# Mutating a nanobody against a Burkholderiales DUF1330 protein

The target is a DUF1330 domain-containing protein from Burkholderiales, and the sequence used here may represent a single domain of it. The site is a largely helical surface, bordered by loop and strand residues, that mixes nonpolar and charged side chains.

Target sequence: MSAYLIARVKIDYPDIYAKYTALTPAIVEAHGGKFLSRGRPPLTLEGPREDRRVVVVEFPDMECAKAFYESAEYQSAKAIRETASEAEFVIVPGTPS

The starting binder, a 120-residue nanobody: QVQLQESGGGLVQAGGSLRLSCAASGSTFGILMMGWYRQAPGKEREFVAGITKIGTTFYADSVKGRFTISRDNDTVYLQMNSLKPEDTAVYYCAALVRDSYDPGKKKMYWGQGTQVTVSS

Folding the sequences together gives this model.
Amino acid sequence: MSAYLIARVKIDYPDIYAKYTALTPAIVEAHGGKFLSRGRPPLTLEGPREDRRVVVVEFPDMECAKAFYESAEYQSAKAIRETASEAEFVIVPGTPS
Amino acid sequence: QVQLQESGGGLVQAGGSLRLSCAASGSTFGILMMGWYRQAPGKEREFVAGITKIGTTFYADSVKGRFTISRDNDTVYLQMNSLKPEDTAVYYCAALVRDSYDPGKKKMYWGQGTQVTVSS
């Protein structure tokens, strides 16, 4: 049962943030993840307008998604992200198939 | 307020090495990242290297493999090896600091700069 990591990111320093985004594809791939959406502008249908970068990553399961986030490699990249942005991350389980 | 003092610039032949230092003082608890930018004559100031509070390092592509940033408490160092004439610039120490009253706000503090000149 797939799991989905959803990130919403307000970018304060784009040049620094780009150093983070250069690292994440390899880390995501190492944990079996796949980018489904990688920050193209969202369309807000209801509620407050979403002006942040939105990222969706599919993982094989919740355990893989959690292992990705907790990995030493990702935590190092996250330290760069935290200097350049404010973010909200959540992992949600997919529907059973 | 954070104050930054650079040192270590100078004249060096191509292929040589220099080590820059930057000491931070003042209200340093809020520092999220320290790093180096540079500005060559007639060009915009560009990022060179950074090190986060937990020690994660990152570099501009043009210096990766030749420059190494490190940190000891509130002092950062930039070891510059295999220097090229295109590395000639004023190097500025930078500190990105989180506002103590509004954690969503960050401010970049700058040193006065140190000249690095690489002769061919």

All structures and outcomes described here are computed predictions, and none has been checked by experiment. Numbering runs sequentially along each chain and does not follow an antibody scheme.

At the start, the nanobody's second binding loop, CDR2, lies against target Ile16, Lys19, Ser76, Ala79 and Ile80. CDR1 meets target Thr83, while CDR3 reaches target Asp12, Tyr13, Thr83 and Glu86. Each trial mutates the current lead, meaning the best design so far, and is compared with it. Mutated residues always belong to the binder.

## Trial 1: Glycine in place of Thr52, proline in place of Phe58

With glycine at 52 and proline at 58, the design ranks far worse. In the current lead, Thr52 rests against target Ala79 and Ile80, and Phe58 spans target Ile16, Lys19 and Ile80. The variant cannot be placed reliably on the target, so its contacts are unknown. Both mutations remove contact surface and could disturb the CDR2 backbone, and their effects cannot be separated.

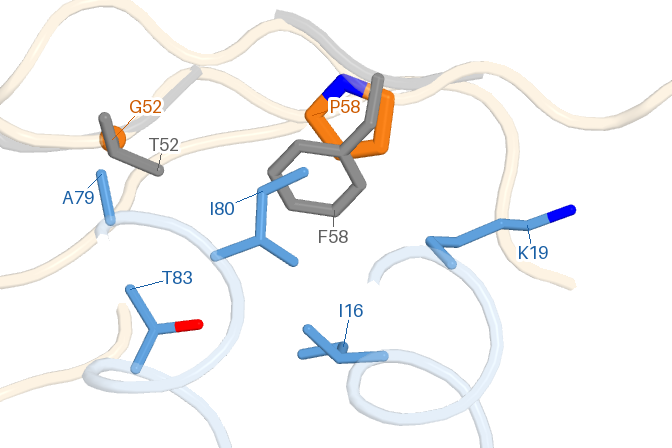
Gly52 and Pro58 are overlaid on the earlier pose near target Ile16, Lys19, Ala79 and Ile80, with old side chains gray, new ones orange and target residues blue. Throughout, dashed lines are the polar contacts of just the one model drawn; the text follows the consensus of the predictions, so the two can differ.

## Trial 2: Leucine in place of Phe58, alanine in place of Leu96

Leucine at 58 and alanine at 96 together rank worse. Both shrink a nonpolar side chain: Phe58 covers target Ile16, Lys19 and Ile80, and Leu96 in CDR3 meets target Tyr13 and Thr83. No dependable arrangement emerges for the variant. Reduced nonpolar contact at either position is a plausible cause.

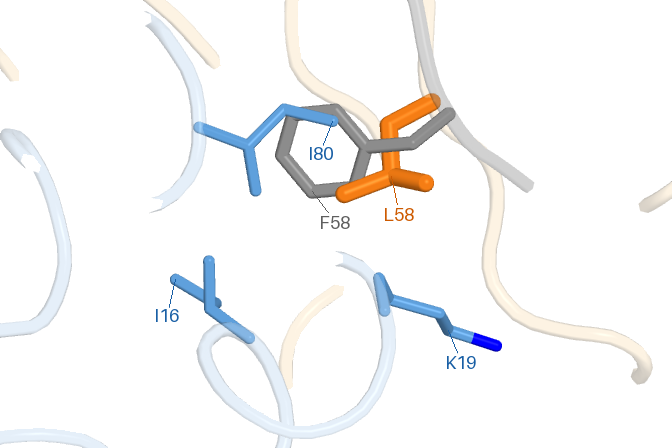
Leucine in place of Phe58 is shown with target Ile16, Lys19 and Ile80.

## Trial 3: Leucine in place of Thr52

On its own, leucine at 52 ranks worse than threonine. The original side chain is compact and sits against the target helix at Ala79 and Ile80. Leucine is longer and lacks a hydroxyl, so it may fit that space poorly, although the modelled complex is too uncertain to show this.

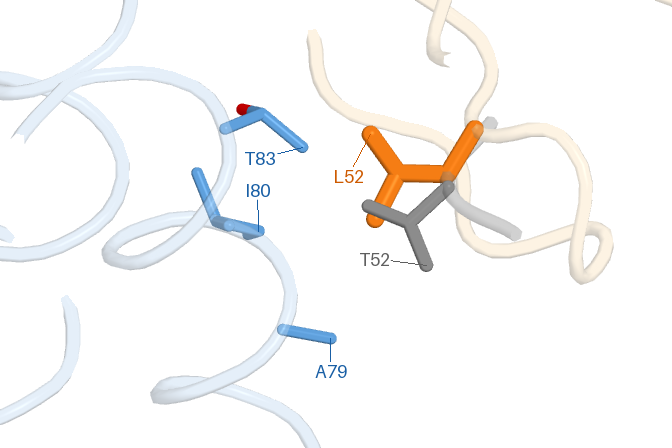
Leucine in place of Thr52 appears beside target Ala79, Ile80 and Thr83.

## Trial 4: Tryptophan in place of Thr56, leucine in place of Lys106

The variant carrying Trp56 and Leu106 ranks far worse. Thr56 hydrogen-bonds to the backbone of target Ser76 and nestles against Ser76 and Ile80. Lys106 forms salt bridges with target Asp12 and Glu86 and leans on Thr83. The new contacts cannot be trusted, but leucine has no charge to pair with those acids, and tryptophan may crowd the helix.

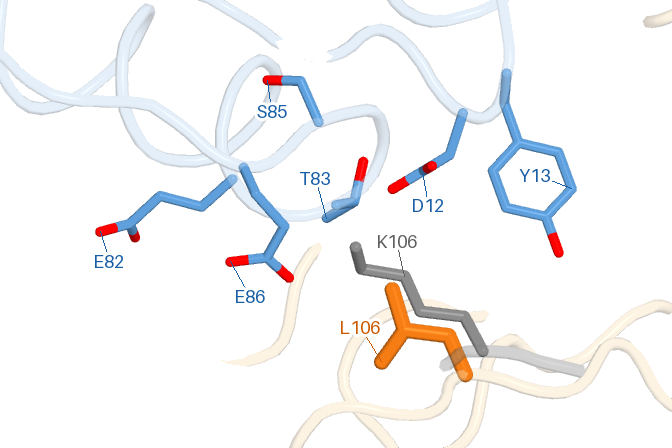
Leucine in place of Lys106 is overlaid on the earlier pose near target Asp12, Thr83 and Glu86.

## Trial 5: Isoleucine in place of Thr56

Isoleucine at 56 ranks far worse, and the nanobody's placement becomes uncertain. The mutation keeps threonine's branch near the backbone but exchanges its hydroxyl for a larger ethyl group. It therefore gives up side-chain hydrogen bonding and needs more room, which the surface at target Ser76 and Ile80 may not offer.

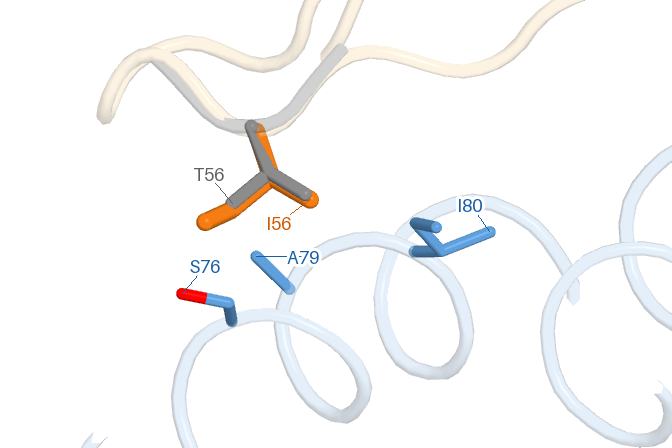
Isoleucine in place of Thr56 is superimposed on the earlier pose beside target Ser76, Ala79 and Ile80.

## Trial 6: Phenylalanine in place of Leu96, tyrosine in place of Lys106

Putting phenylalanine at 96 and tyrosine at 106 gives a design that ranks far worse. A bulky ring replaces the leucine beside target Tyr13 and Thr83, and a neutral ring replaces the lysine paired with target Asp12 and Glu86. Without a credible model of the complex, crowding and lost charge pairing both remain possible explanations.

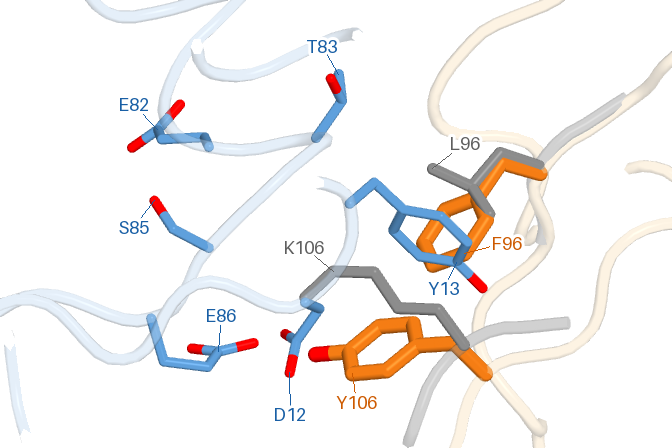
Phe96 and Tyr106 are laid onto the earlier pose near target Asp12, Tyr13, Thr83 and Glu86.

## Trial 7: Phenylalanine in place of Tyr59

Phenylalanine at 59 ranks about the same and is not carried forward. Tyr59 hydrogen-bonds to target Lys19 through its own backbone, and Phe59 keeps that bond. Removing the ring's hydroxyl probably matters little because this contact does not use it.

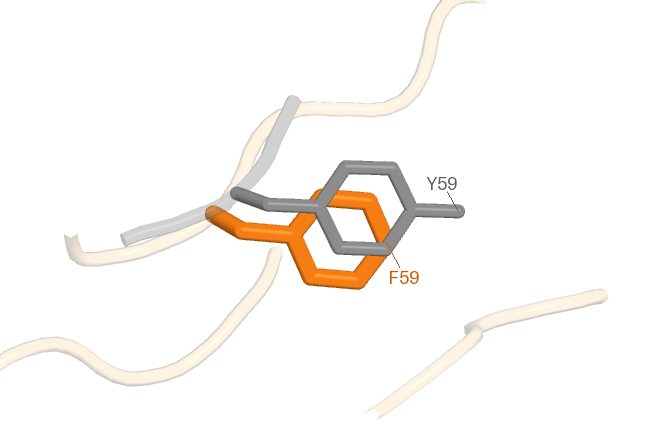
Phenylalanine in place of Tyr59 is shown with no target residue close enough to draw.

## Trial 8: Valine in place of Ile54, isoleucine in place of Lys106

Combined, Val54 and Ile106 rank far worse. Valine shortens the side chain that touches target Ala79, while isoleucine cannot reproduce lysine's salt bridges to target Asp12 and Glu86. The variant has no well-defined position on the target. Lost charge is again a suspect, but the mutation at 54 may contribute.

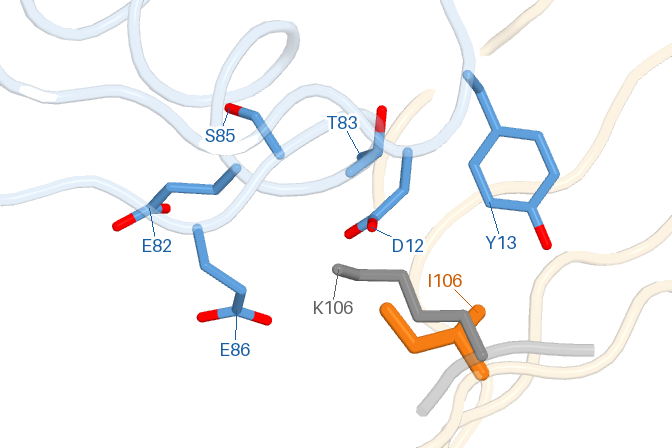
Isoleucine in place of Lys106 is overlaid on the earlier pose with target Asp12, Tyr13, Thr83 and Glu86.

## Trial 9: Methionine in place of Ile54

The design ranks worse with methionine at 54. Ile54 offers a branched, nonpolar surface to target Ala79, whereas methionine's contacts cannot be established. Its longer, more flexible chain may settle less readily against such a small residue.

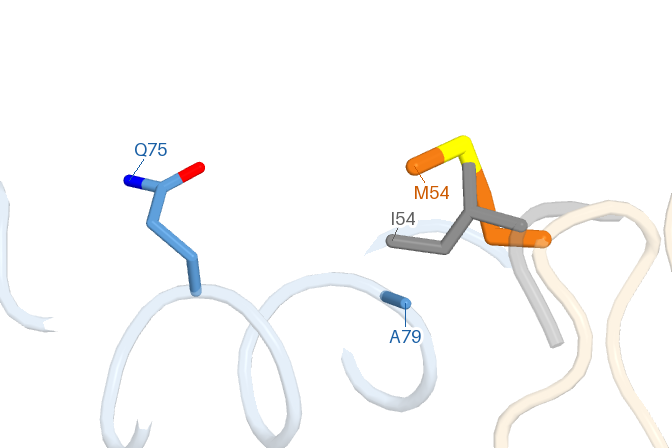
Methionine in place of Ile54 is shown near target Gln75 and Ala79.

## Trial 10: Tyrosine in place of Thr56, asparagine in place of Lys106

Tyrosine at 56 with asparagine at 106 ranks far worse, and the complex is poorly defined. Tyrosine brings a large ring to where threonine meets target Ser76 and Ile80. Asparagine is polar, but it lacks the reach and charge that lysine offers target Asp12 and Glu86. Either mismatch could account for the result.

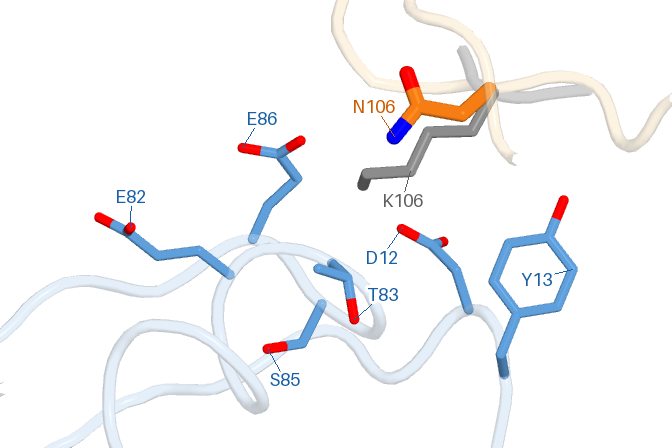
Asparagine in place of Lys106 is superimposed on the earlier pose near target Asp12, Thr83 and Glu86.

## Trial 11: Leucine in place of Thr56

Leucine alone at 56 ranks far worse, so the starting design remains the current lead. No reliable contacts emerge to compare with threonine's at target Ser76 and Ile80. Since leucine and isoleucine are equal in size but branch differently, their shared bulk is a reasonable suspect.

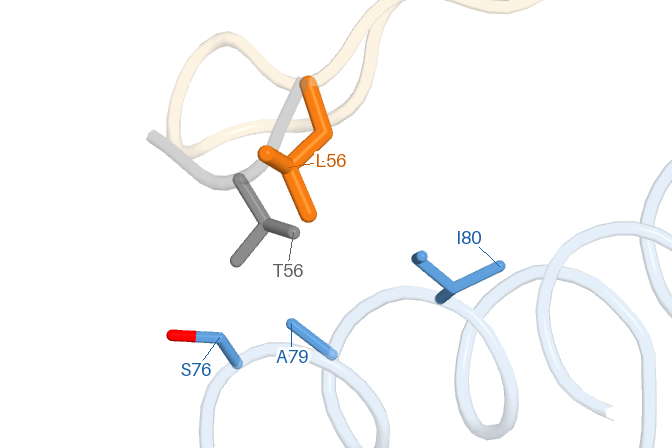
Leucine in place of Thr56 appears with target Ser76, Ala79 and Ile80.

## Trial 12: Valine in place of Leu96

With valine at 96, the design ranks far better and becomes the current lead. Valine touches target Tyr13 and Thr83 just as leucine does, and the new contacts appear elsewhere. Binder Met33 now reaches target Ile16, and binder Tyr37, in the framework, rests against target Asp15 and hydrogen-bonds to it. The shorter side chain may let neighbouring surfaces settle closer together, which is a reason to look beyond the mutated residue when interpreting a result.

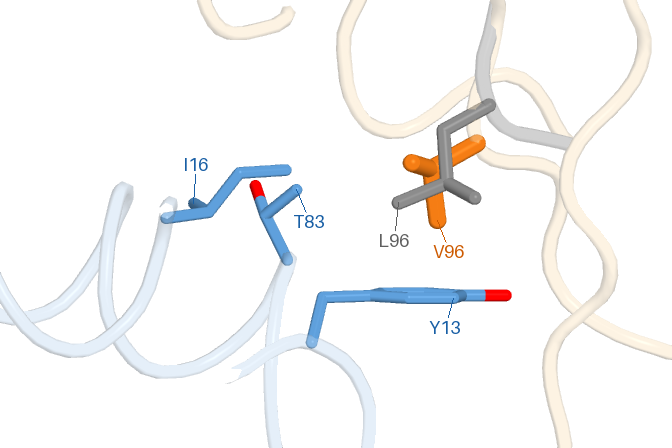
Valine in place of Leu96 is shown with target Tyr13, Ile16 and Thr83.

## Trial 13: Methionine in place of Leu32, valine in place of Thr56

The pair Met32 and Val56 ranks better, and both join Val96 in the current lead. In CDR1, Leu32 contacts target Thr83, and methionine extends that contact to Glu82. Val56 gives up threonine's hydrogen bonding to target Ser76, but stays against Ser76 and Ile80 and adds Ala79.

That hydrogen bonding thus appears dispensable in this setting. Valine is close to threonine in size, consistent with limited room at 56. Neither mutation can take the credit alone, however, and the earlier trials at 56 lack Val96.

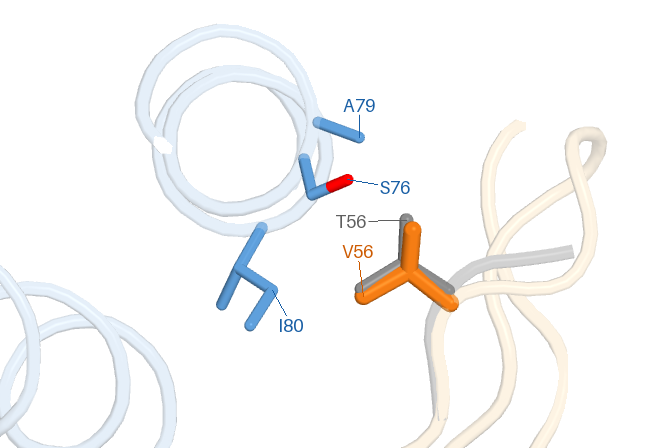
Valine in place of Thr56 appears beside target Ser76, Ala79 and Ile80.

## Trial 14: Proline in place of Thr52, leucine in place of Val56

Against the current lead, proline at 52 with leucine at 56 ranks far worse. Thr52 touches target Ala79, but proline makes no consistent contact. Val56 covers target Ser76, Ala79 and Ile80, whereas leucine only grazes Ser76. Binder Ile54 also loses target Ala79, suggesting that this stretch of CDR2 shifts away from the helix.

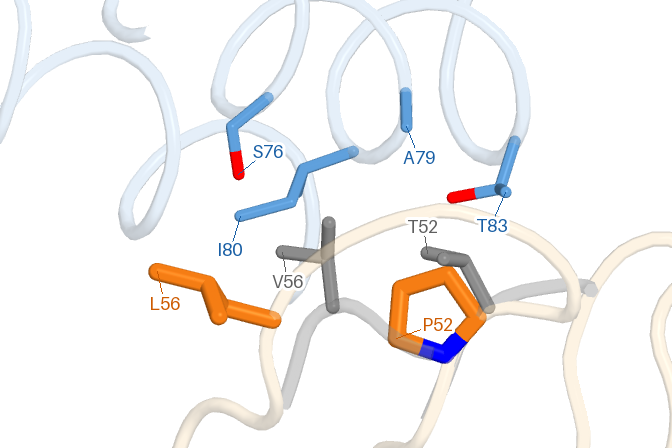
The new Pro52 and Leu56 are shown with target Ser76, Ala79, Ile80 and Thr83.

## Trial 15: Proline in place of Thr52, phenylalanine in place of Tyr59

Paired with phenylalanine at 59, proline at 52 ranks worse. Phe59 preserves the backbone hydrogen bond to target Lys19, but positions 52 and 54 both lose target Ala79, and binder Tyr37 parts from target Asp15. Proline, which restricts the backbone, is the likelier cause, since Phe59 alone makes little difference in the starting design.

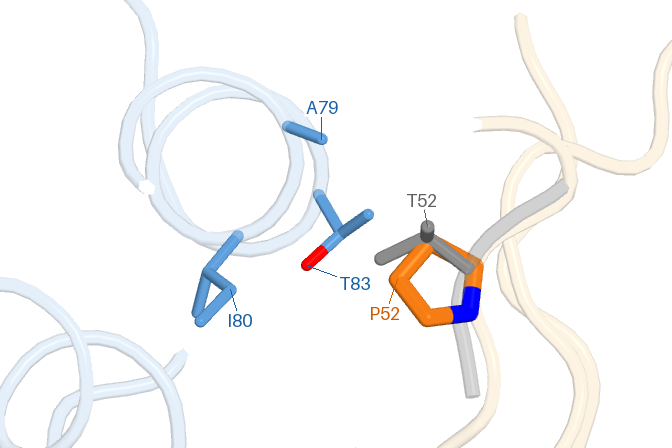
Proline in place of Thr52 is drawn with target Ala79, Ile80 and Thr83.

## Trial 16: Histidine in place of Lys107

Histidine at 107 ranks roughly level with the current lead, which keeps its lysine. Either side chain only brushes target Tyr13, which may explain the tolerance. Binder Lys105 loses its salt bridge to target Glu86 without evident cost.

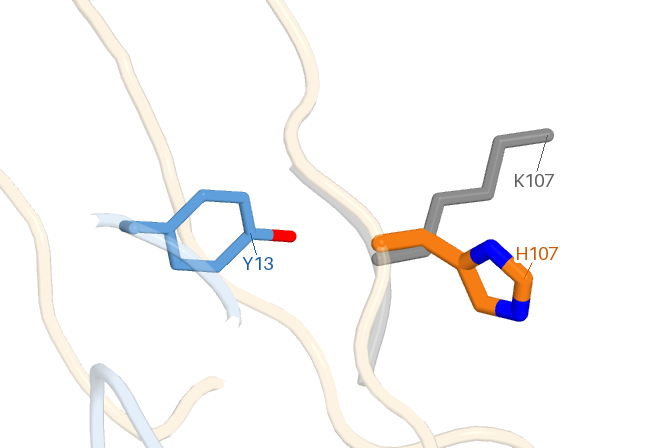
Histidine in place of Lys107 is shown near target Tyr13.

## Trial 17: Tyrosine in place of Phe58, histidine in place of Lys105

The design with Tyr58 and His105 ranks worse, and neither mutation is kept. Tyrosine retains phenylalanine's contacts with target Ile16, Lys19 and Ile80, but binder Met33 loses Ile16. Lys105 pairs with target Glu86 while lying near the like charge of target Lys10, whereas histidine only skims Glu86. Because trial 16 loses that salt bridge with little effect, tyrosine's added hydroxyl may be involved, but the contacts do not settle the cause.

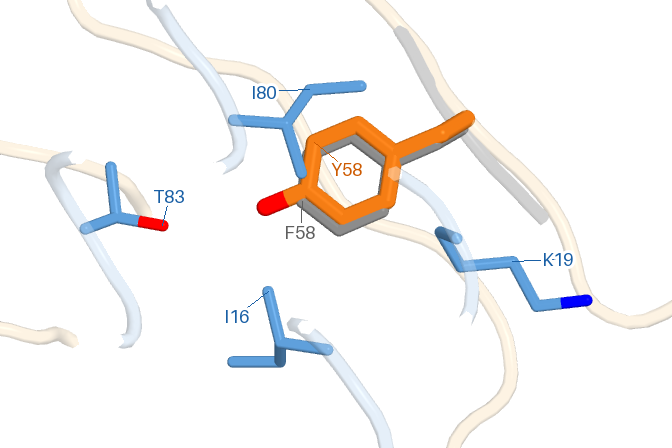
Tyrosine in place of Phe58 appears with target Ile16, Lys19, Ile80 and Thr83.

## The final design

The best design overall comes from trial 13, with methionine in place of Leu32, valine in place of Thr56 and valine in place of Leu96. It ranks far better than the start, and its interface is predicted with moderate confidence.

Final sequence: QVQLQESGGGLVQAGGSLRLSCAASGSTFGIMMMGWYRQAPGKEREFVAGITKIGVTFYADSVKGRFTISRDNDTVYLQMNSLKPEDTAVYYCAAVVRDSYDPGKKKMYWGQGTQVTVSS

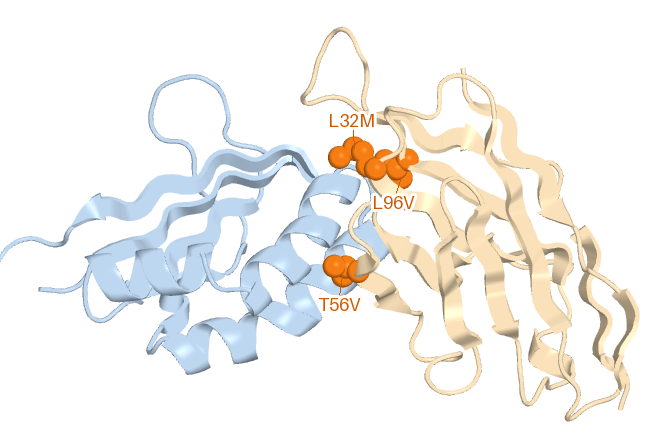
The whole final complex shows the target in pale blue, the binder in pale orange and the side chains that differ from the start as orange spheres.

## What this target wants from a binder

The predictions favor compact side chains against the target surface from Ser76 to Thr83. Valine at binder position 96, beside target Tyr13, has the clearest support. In CDR2, the favored set is threonine at 52, isoleucine at 54, valine at 56 and phenylalanine at 58, whose ring spans target Ile16, Lys19 and Ile80. Methionines at 32 and 33 cover target Thr83 and its surroundings, although the gain from Met32 cannot be separated from that of Val56.

Polar partners complete the modelled interface. Binder Lys106 pairs with target Asp12 and hydrogen-bonds to the backbone of Ser85. Binder Tyr37 bonds to target Asp15, while binder Asp61 and the backbone of Tyr59 engage target Lys19. Binder Phe47 adds surface near target Ile16, as binder Met108 does at target Tyr13.

The predictions argue against side chains larger than valine at 56, leucine or proline at 52, and methionine at 54. They also favor keeping a long, positive side chain at 106: every variant lacking that lysine ranks far worse, though each carries a second mutation.